The target was 3-oxoacyl-[acyl-carrier-protein] reductase FabG from Enterobacteriaceae.

Target sequence: MTQRIALVTGGSRGLGKNAALKLAAKGTDIILTYHSNRQAALEVVAEIEQKGVKAAALALNVADTSSFESFALEVETLLQQRWQRGTFDYLLNNAGIVSTSPLHRPAKRSLTS

Starting antibody Fv, with heavy (HC) and light (LC) variable domains each numbered sequentially: VH: EVKLLESGPGLVQPSQTLSLTCTVSGFSLTKYAVSWVRQPPGKGLEWIAAILIRGSTLYNSALKSRLSINRDTSKSQVFLKMNSLQTEDTAIYFCTRITNNKKDSYWGPGTMVTVSS VL: DIQMTQSPPSLSASLGDKVTITCQASQDIQKFLAWYQQKPGKAPRQLIRYANKLSLGTPSRFSGSGSGRDFSFSISNVASEDIASYYCLQGFLLMTFGAGTKLEIK

The predicted pose of the binder on its target:
Amino acid sequence: MTQRIALVTGGSRGLGKNAALKLAAKGTDIILTYHSNRQAALEVVAEIEQKGVKAAALALNVADTSSFESFALEVETLLQQRWQRGTFDYLLNNAGIVSTSPLHRPAKRSLTS
Amino acid sequence: EVKLLESGPGLVQPSQTLSLTCTVSGFSLTKYAVSWVRQPPGKGLEWIAAILIRGSTLYNSALKSRLSINRDTSKSQVFLKMNSLQTEDTAIYFCTRITNNKKDSYWGPGTMVTVSS
Amino acid sequence: DIQMTQSPPSLSASLGDKVTITCQASQDIQKFLAWYQQKPGKAPRQLIRYANKLSLGTPSRFSGSGSGRDFSFSISNVASEDIASYYCLQGFLLMTFGAGTKLEIK
């Protein structure tokens, strides 16, 4: 049976945290992101893991679109390391995509799965 | 049974390009990442590159400008190129299936590469 | 990149001793750390994965602990077959080996 994995952006507090905890309660494994408060994110990871599912946290600044390629590689690496998988199943984009990308770039990339 | 086997030139001259091949069996390159790790004589292990199950590549930052990793999943082969060789690149080169998960890691026997005039 | 500071670089022990090796990461790597044993002339062998889980075939006298930035690896009841070099490996962001620890038996 294939384990379901959700990526929850902005999952260390507020609505993102609540959504991550609800998904975890239904047996979904969680990758969550945080901007600057690593300790809050790791506390959420610990809370999720106490529900009997796997979790991990990654830093993501949605305002820094130049980091999105690196972030995508970090997610792929984490999926390999923790789950031995290449993809996740659900994206909850609670934190949103940064709107400050240069307007004159040939193509604006959104963080999606 | 899972096996990995390195093959390469043995002796190369400075400034040349190293080409190494890792042939794997007992698993699919679409299910497990493969890494290259080197060890200079009498020194420690240095991870240099990996190729992930979807084909994304990772490189040691200090070596990235000289490295290329590719694969042919239908032939179960992983390839490493390293440009601009220097004597400091003399090492045993291992290909390996490294994991931090419940599966075991597997290593090839390694192939010695000597960079010398 | 993440730096791994491993200590000590070498140590000498008597049979039956307990020894401890440490690794410190330059940033939080959660539990994405493994420990490897390498005997002379051989490929490395993973002993510990995910900071504290025994890899297949690892004797229970080996153990790992830690999370975040600080990690320890211990051998209780050191035996002559434990003569080897030991390395930590982080796998959170890229991969980085520690510099290694050479264990000798008196």

All structures and binding outcomes described here were computed, and none was measured in an experiment.

In the first trial, HC T99L/LC Q30E was evaluated for its effect on binding, and the prediction was strongly unfavorable. In the starting design, LC Gln30 lay against target Leu42 and hydrogen-bonded to the backbone of Ala57, while HC Thr99 only grazed target Gln84. The variant could not be placed on the target with confidence. Glutamate keeps the shape of glutamine but adds a charge and loses the amide hydrogen donor, which may have cost the backbone bond, although Leu99 could also have been responsible. The starting sequence remained the working design.

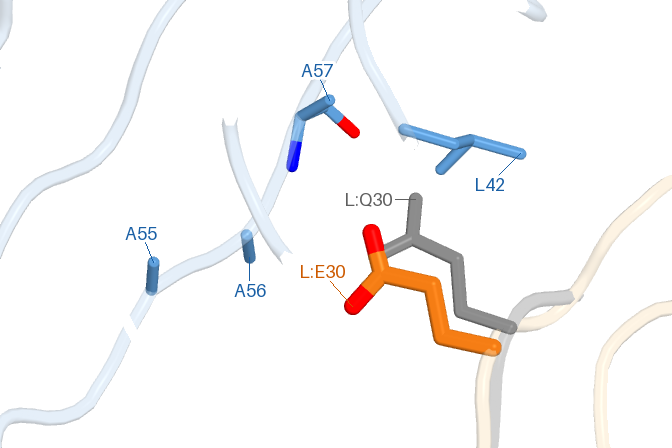
LC Q30E is laid onto the earlier design's pose near target Leu42, Ala56 and Ala57, with the old side chain gray, the new one orange and target residues blue. Dashes in these pictures mark polar contacts in a single prediction; a bond that most other predictions lack is treated as absent in the text.

The LC D28N/F32V form of the second trial was predicted to perform far worse than the working design. LC Asp28 had rested against target Arg38, and the ring of LC Phe32 against Leu78, Gln81 and Arg82 on a target helix. Again no reliable pose emerged. Valine is probably too short to span those helical residues, but the simultaneous loss of a negative charge beside Arg38 left the cause uncertain.

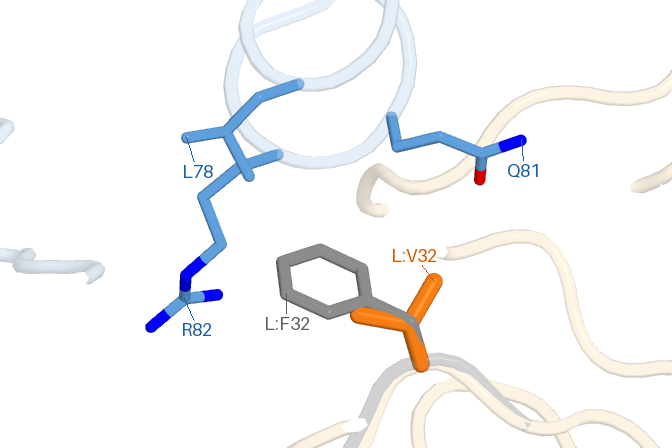
LC F32V is laid onto the earlier design's pose beside target Leu78, Gln81 and Arg82.

The third trial altered the binder by HC I53F/LC Q30D, and its modelled grip was greatly loosened. HC Ile53 had fitted against Arg85 and Gly86 in a target loop. With no trustworthy pose to inspect, two explanations remained plausible: phenylalanine may have been too bulky for the loop, and aspartate at LC 30, like glutamate, lacked the amide that had bonded to the target backbone.

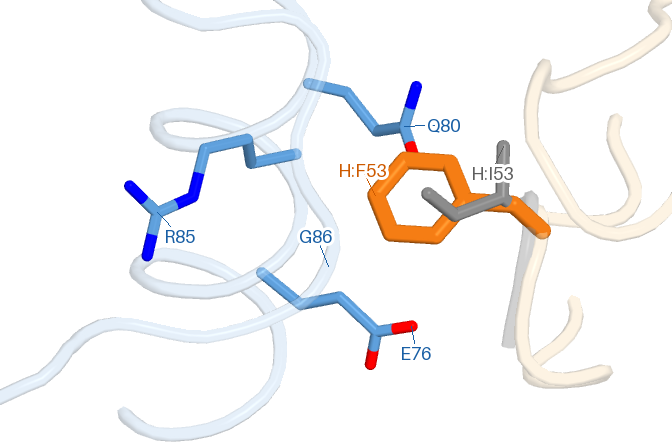
HC I53F is laid onto the earlier design's pose near target Glu76, Gln80, Arg85 and Gly86.

When HC T99N/LC Y50F was introduced in the fourth trial, predicted affinity rose sharply. LC Tyr50 had both touched and hydrogen-bonded to target Arg82; phenylalanine kept the ring contact and gave up the bond. HC residue 99 went from brushing target Gln84 to brushing Gln81. Meanwhile the unmutated HC Asn101 settled against target Arg82, bonding to its side chain and backbone. The gain may therefore have come from closer engagement of the HC CDR3 loop, though it could not be assigned to either mutation alone. The pair was carried forward in a new working design.

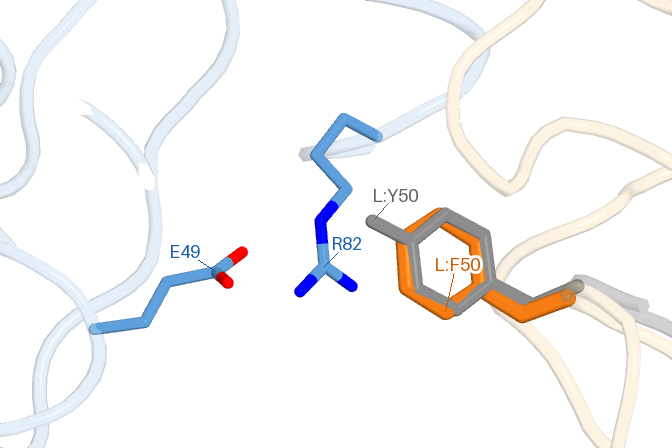
LC Y50F is shown with target Glu49 and Arg82.

With HC R54V/N99L, in the fifth trial, computed binding became much worse. HC Arg54 had stretched across target Glu76, Gly86 and Leu103 and hydrogen-bonded to the backbone of Pro102. Valine offers neither that reach nor a side-chain donor. However, this was also the second variant with Leu99 to yield no dependable pose, so a hydrophobic residue near the target's glutamines may have contributed.

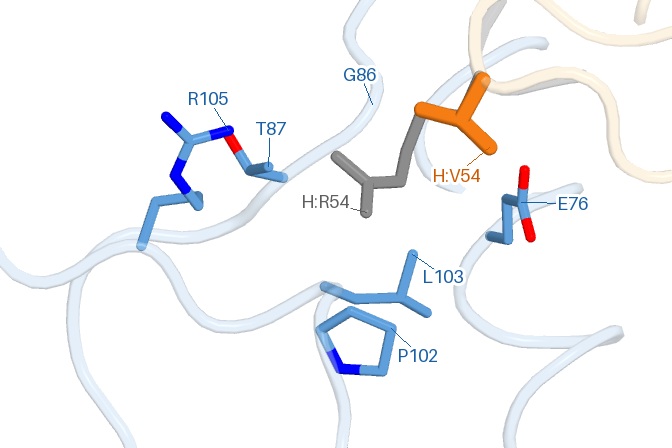
HC R54V is laid onto the earlier design's pose near target Glu76, Gly86, Pro102 and Leu103.

Predicted affinity following HC L52A/LC F50W, the sixth trial, turned out far lower. HC Leu52 had covered target Glu76 and Thr77, and LC Phe50 had lain against Arg82. The variant's placement was too uncertain to interpret. Alanine may have left a gap over the helix, or tryptophan may have crowded the arginine.

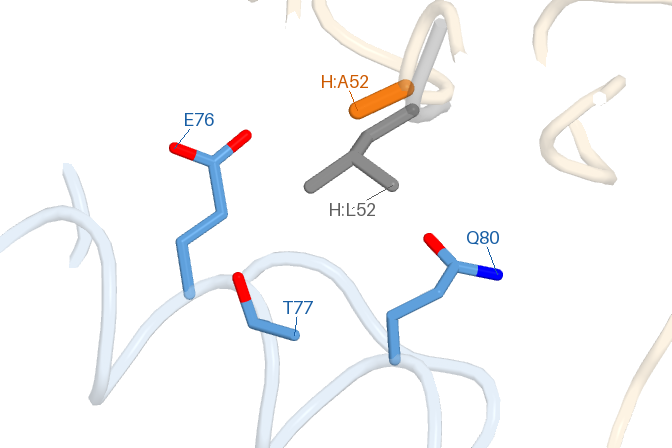
HC L52A is laid onto the earlier design's pose beside target Glu76, Thr77 and Gln80.

The seventh trial evaluated LC F92G/L93D, and the computed verdict was strongly unfavorable. LC Phe92 had lightly touched target Ala57, Leu58, Thr77 and Leu78, while LC Leu93 lay against Glu74. The variant adopted a different pose, in which the Gly92 backbone bonded to target Gln84 and Asp93 formed salt bridges with Lys54 and Arg82. These attractive-looking contacts did not compensate. Removing hydrophobic bulk and putting an acid next to Glu74 probably destabilized the original arrangement.

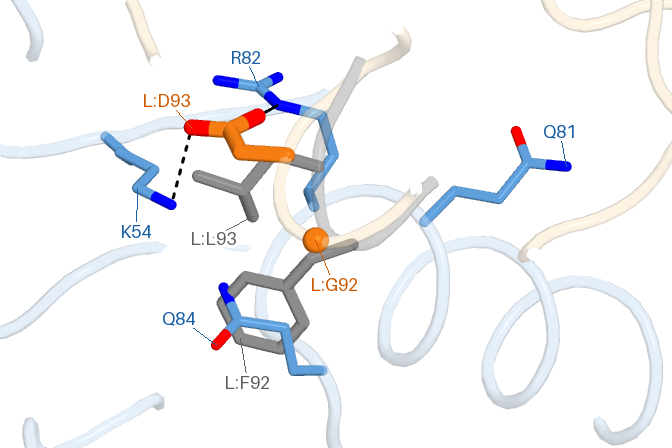
LC F92G/L93D is shown with the old binder laid onto the new pose, near target Lys54, Gln81, Arg82 and Gln84.

In the eighth trial, the form carrying only HC I53F was predicted to perform far worse than the working design. Like isoleucine, phenylalanine contacted target Gln80, Arg85 and Gly86 and kept a backbone hydrogen bond to Gln80. Nearby, Gln80 lost its contact with HC Ala33 and gained one with HC Leu52. Such modest changes did not explain the large penalty, but the trial showed that this mutation was unfavorable by itself.

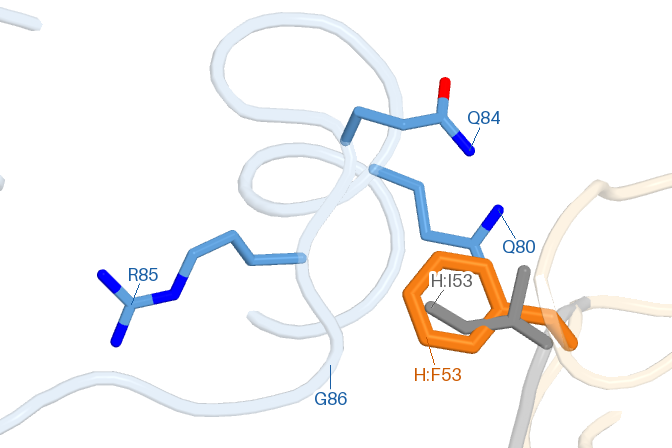
HC I53F is shown with target Gln80, Gln84, Arg85 and Gly86.

In the ninth trial the binder was altered by HC N99S/LC Q30W, which loosened its predicted hold. Tryptophan at LC 30 reached target Val45, Glu49 and Arg82, abandoning glutamine's contact with Leu42 and its bond to the Ala57 backbone. HC Ser99 skimmed target Gln84 in place of Gln81, and LC Leu93 gained a contact with Thr77. The result was consistent with a preference for the glutamine's backbone anchor, although every replacement of Gln30 had come with a second mutation.

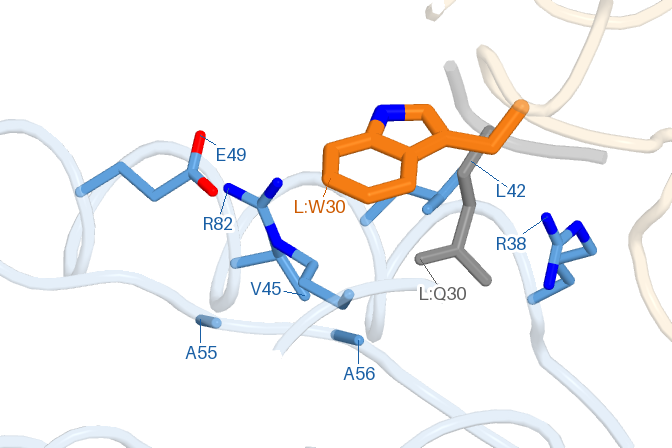
LC Q30W is shown with target residues including Leu42, Val45, Glu49 and Arg82.

When HC N101A was put into the binder in the tenth trial, modelled affinity rose. Asparagine's hydrogen bonds to target Arg82 disappeared. Alanine instead nestled against Arg82, Trp83 and Gln84, and its backbone bonded directly to that of Gln81. The small side chain apparently let the loop sit closer to the end of the helix, a fit worth more than the bonds surrendered. Target Gln80 also exchanged its contact with HC Ala33 for one with HC Leu52, a shift that had accompanied a loss in the eighth trial and so was unlikely to explain the gain. Ala101 joined the working design.

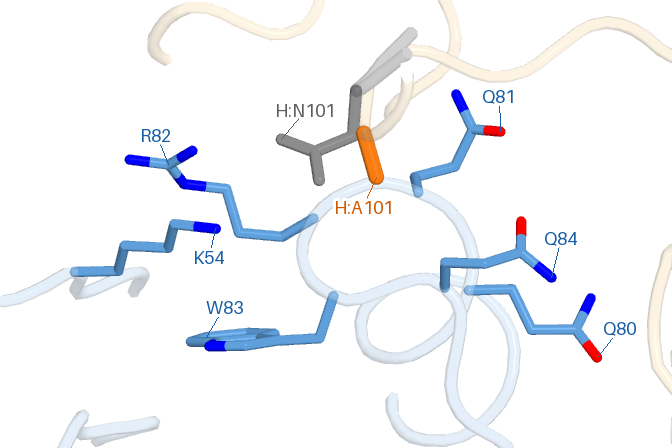
HC N101A is shown with target Gln81, Arg82, Trp83 and Gln84 among the surrounding residues.

As for HC L52K, in the eleventh trial, predicted binding got far worse. Leucine had lain across target Glu76 and Gln80. Although lysine might seem a natural partner for the glutamate, the binder moved to another pose, with HC Lys52 near the like charge of target Lys54. The original site evidently suited nonpolar contact along the helix better than a charged group.

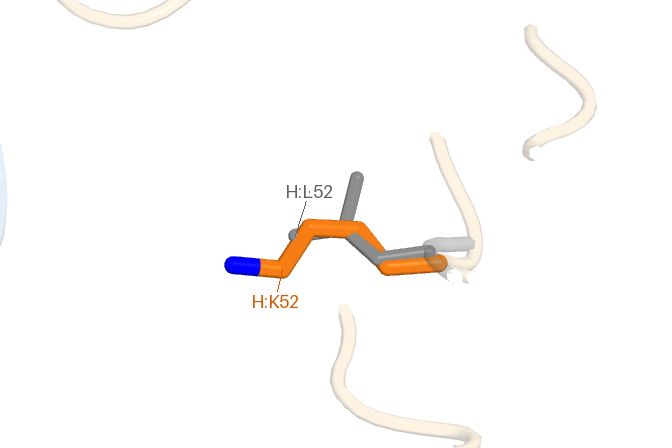
HC L52K is shown with the old binder laid onto the new pose, with no target residue close enough to be drawn.

After HC L52F/I53V, the twelfth trial, computed affinity proved much lower. Phenylalanine at HC 52 kept the contact with target Glu76 but touched Thr77 in place of Gln80. Valine at HC 53 still touched Gln80, yet lost isoleucine's backbone bond to it and the contact with Arg85. Both mutations preserved hydrophobicity, which suggested that shape mattered too, though their effects could not be separated.

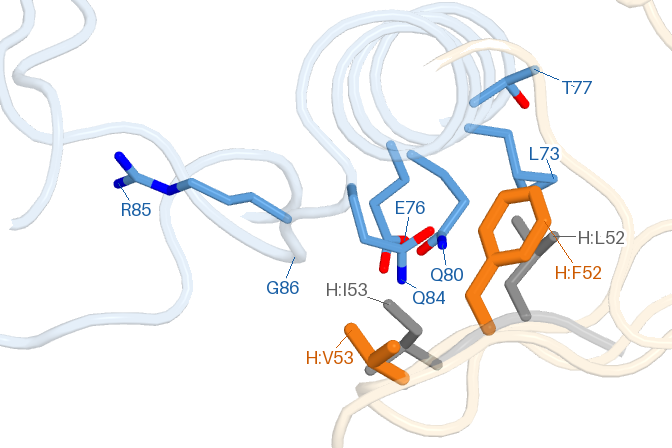
HC L52F/I53V is shown with target residues including Glu76, Thr77, Gln80 and Arg85.

The thirteenth trial evaluated HC N99Q/A101Y, and the prediction was unfavorable. In the working design, HC Asn99 had come to hydrogen-bond with target Gln84; the longer glutamine merely brushed Gln81. Tyrosine at HC 101 retained contact with target Arg82 but lost alanine's contacts with Trp83 and Gln84 and the backbone bond to Gln81. Target Gln80 returned from HC Leu52 to HC Ala33. Together, the larger side chains seemed to prevent the loop's close approach.

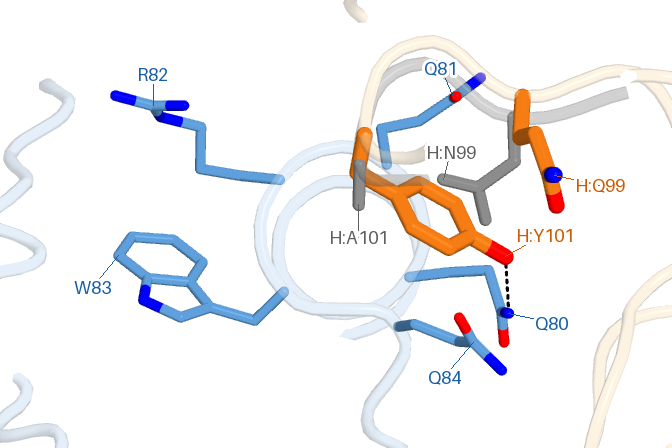
HC N99Q/A101Y is shown with target Gln80, Gln81, Arg82, Trp83 and Gln84.

The HC A33M/LC D28S form of the fourteenth trial was predicted to perform better than the working design. HC Ala33 had scarcely reached target Gln80, whereas methionine made full contact with it. At LC 28, aspartate's contact with target Arg38 gave way to serine's light touch on Arg38 and Leu42. The flexible methionine plausibly filled spare room beside Gln80, although neither mutation was tested alone. An acid at LC 28 was evidently dispensable here, pointing back to F32V as the likelier problem in the second trial. Both mutations were retained in the working design.

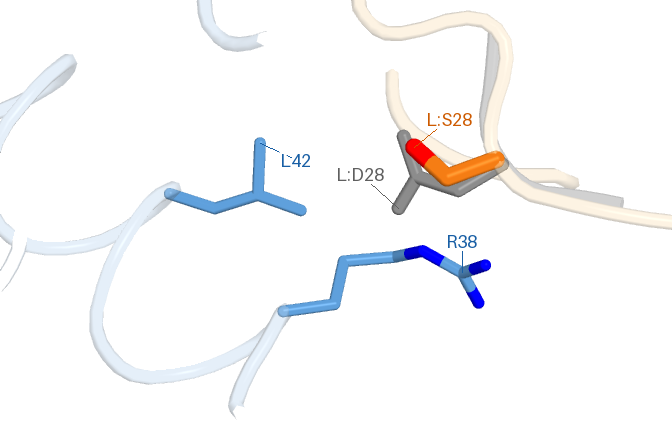
LC D28S is shown with target Arg38 and Leu42.

With LC F50Y/G91P, in the fifteenth trial, modelled binding got worse. The restored LC Tyr50 kept the ring contact with target Arg82 and added hydrogen bonds to Glu49 and Arg82. LC Pro91 pressed against target Gln81, where glycine had only grazed Thr77 and Gln81. These added contacts did not account for the decline. Proline may have strained the loop, or the tyrosine hydroxyl may have cost more to desolvate than its bonds returned.

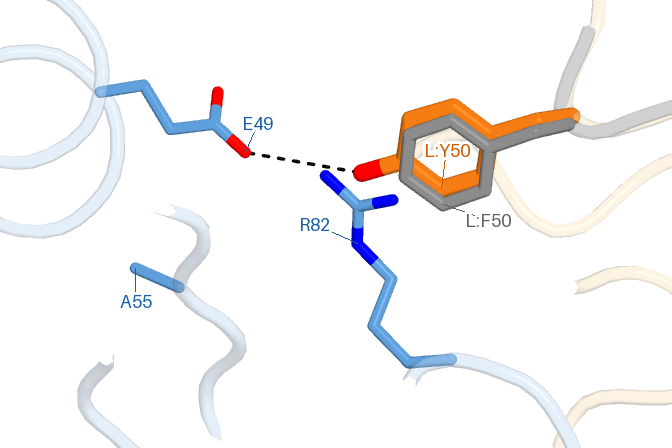
LC F50Y is shown with target Glu49, Ala55 and Arg82.

The best design overall was therefore that of the fourteenth trial, carrying HC A33M/T99N/N101A and LC D28S/Y50F. It had a confidently modelled interface and was predicted to bind far better than the starting antibody.

Final sequence: VH: EVKLLESGPGLVQPSQTLSLTCTVSGFSLTKYMVSWVRQPPGKGLEWIAAILIRGSTLYNSALKSRLSINRDTSKSQVFLKMNSLQTEDTAIYFCTRINNAKKDSYWGPGTMVTVSS VL: DIQMTQSPPSLSASLGDKVTITCQASQSIQKFLAWYQQKPGKAPRQLIRFANKLSLGTPSRFSGSGSGRDFSFSISNVASEDIASYYCLQGFLLMTFGAGTKLEIK

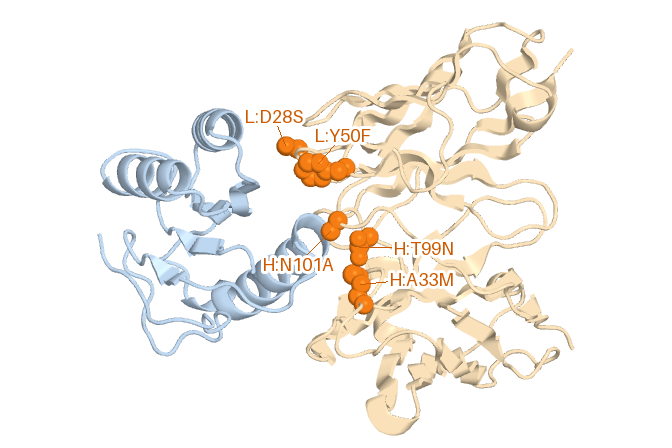
The whole final complex is shown with the target pale blue, the binder pale orange and the side chains that differ from the start as orange spheres.

The predictions favored a binder fitted closely to the target helix from Leu73 to Trp83 and the loop beyond it. Around target Glu76 and Gln80, they favored flexible or branched nonpolar side chains: HC Met33, Leu52 and Ile53, with the long Arg54 reaching the adjoining loops. At target Gln81 to Gln84, they favored a short amide at HC 99 and a small residue at HC 101 that allowed backbone hydrogen bonding. The preferred light chain set Phe32 and Phe50 against target Arg82, anchored Gln30 to the Ala57 backbone, and kept hydrophobic Phe92 and Leu93 against Leu58 and Glu74.

The clearest things to avoid were lysine at HC 52 and phenylalanine at HC 53. Paired mutations argued more tentatively against acids at LC 30 and 93, leucine at HC 99, bulk at HC 101, and shortening of the hydrophobic contact residues. Throughout, predicted binding appeared to depend more on close fit and backbone hydrogen bonds than on added side-chain bonds or salt bridges.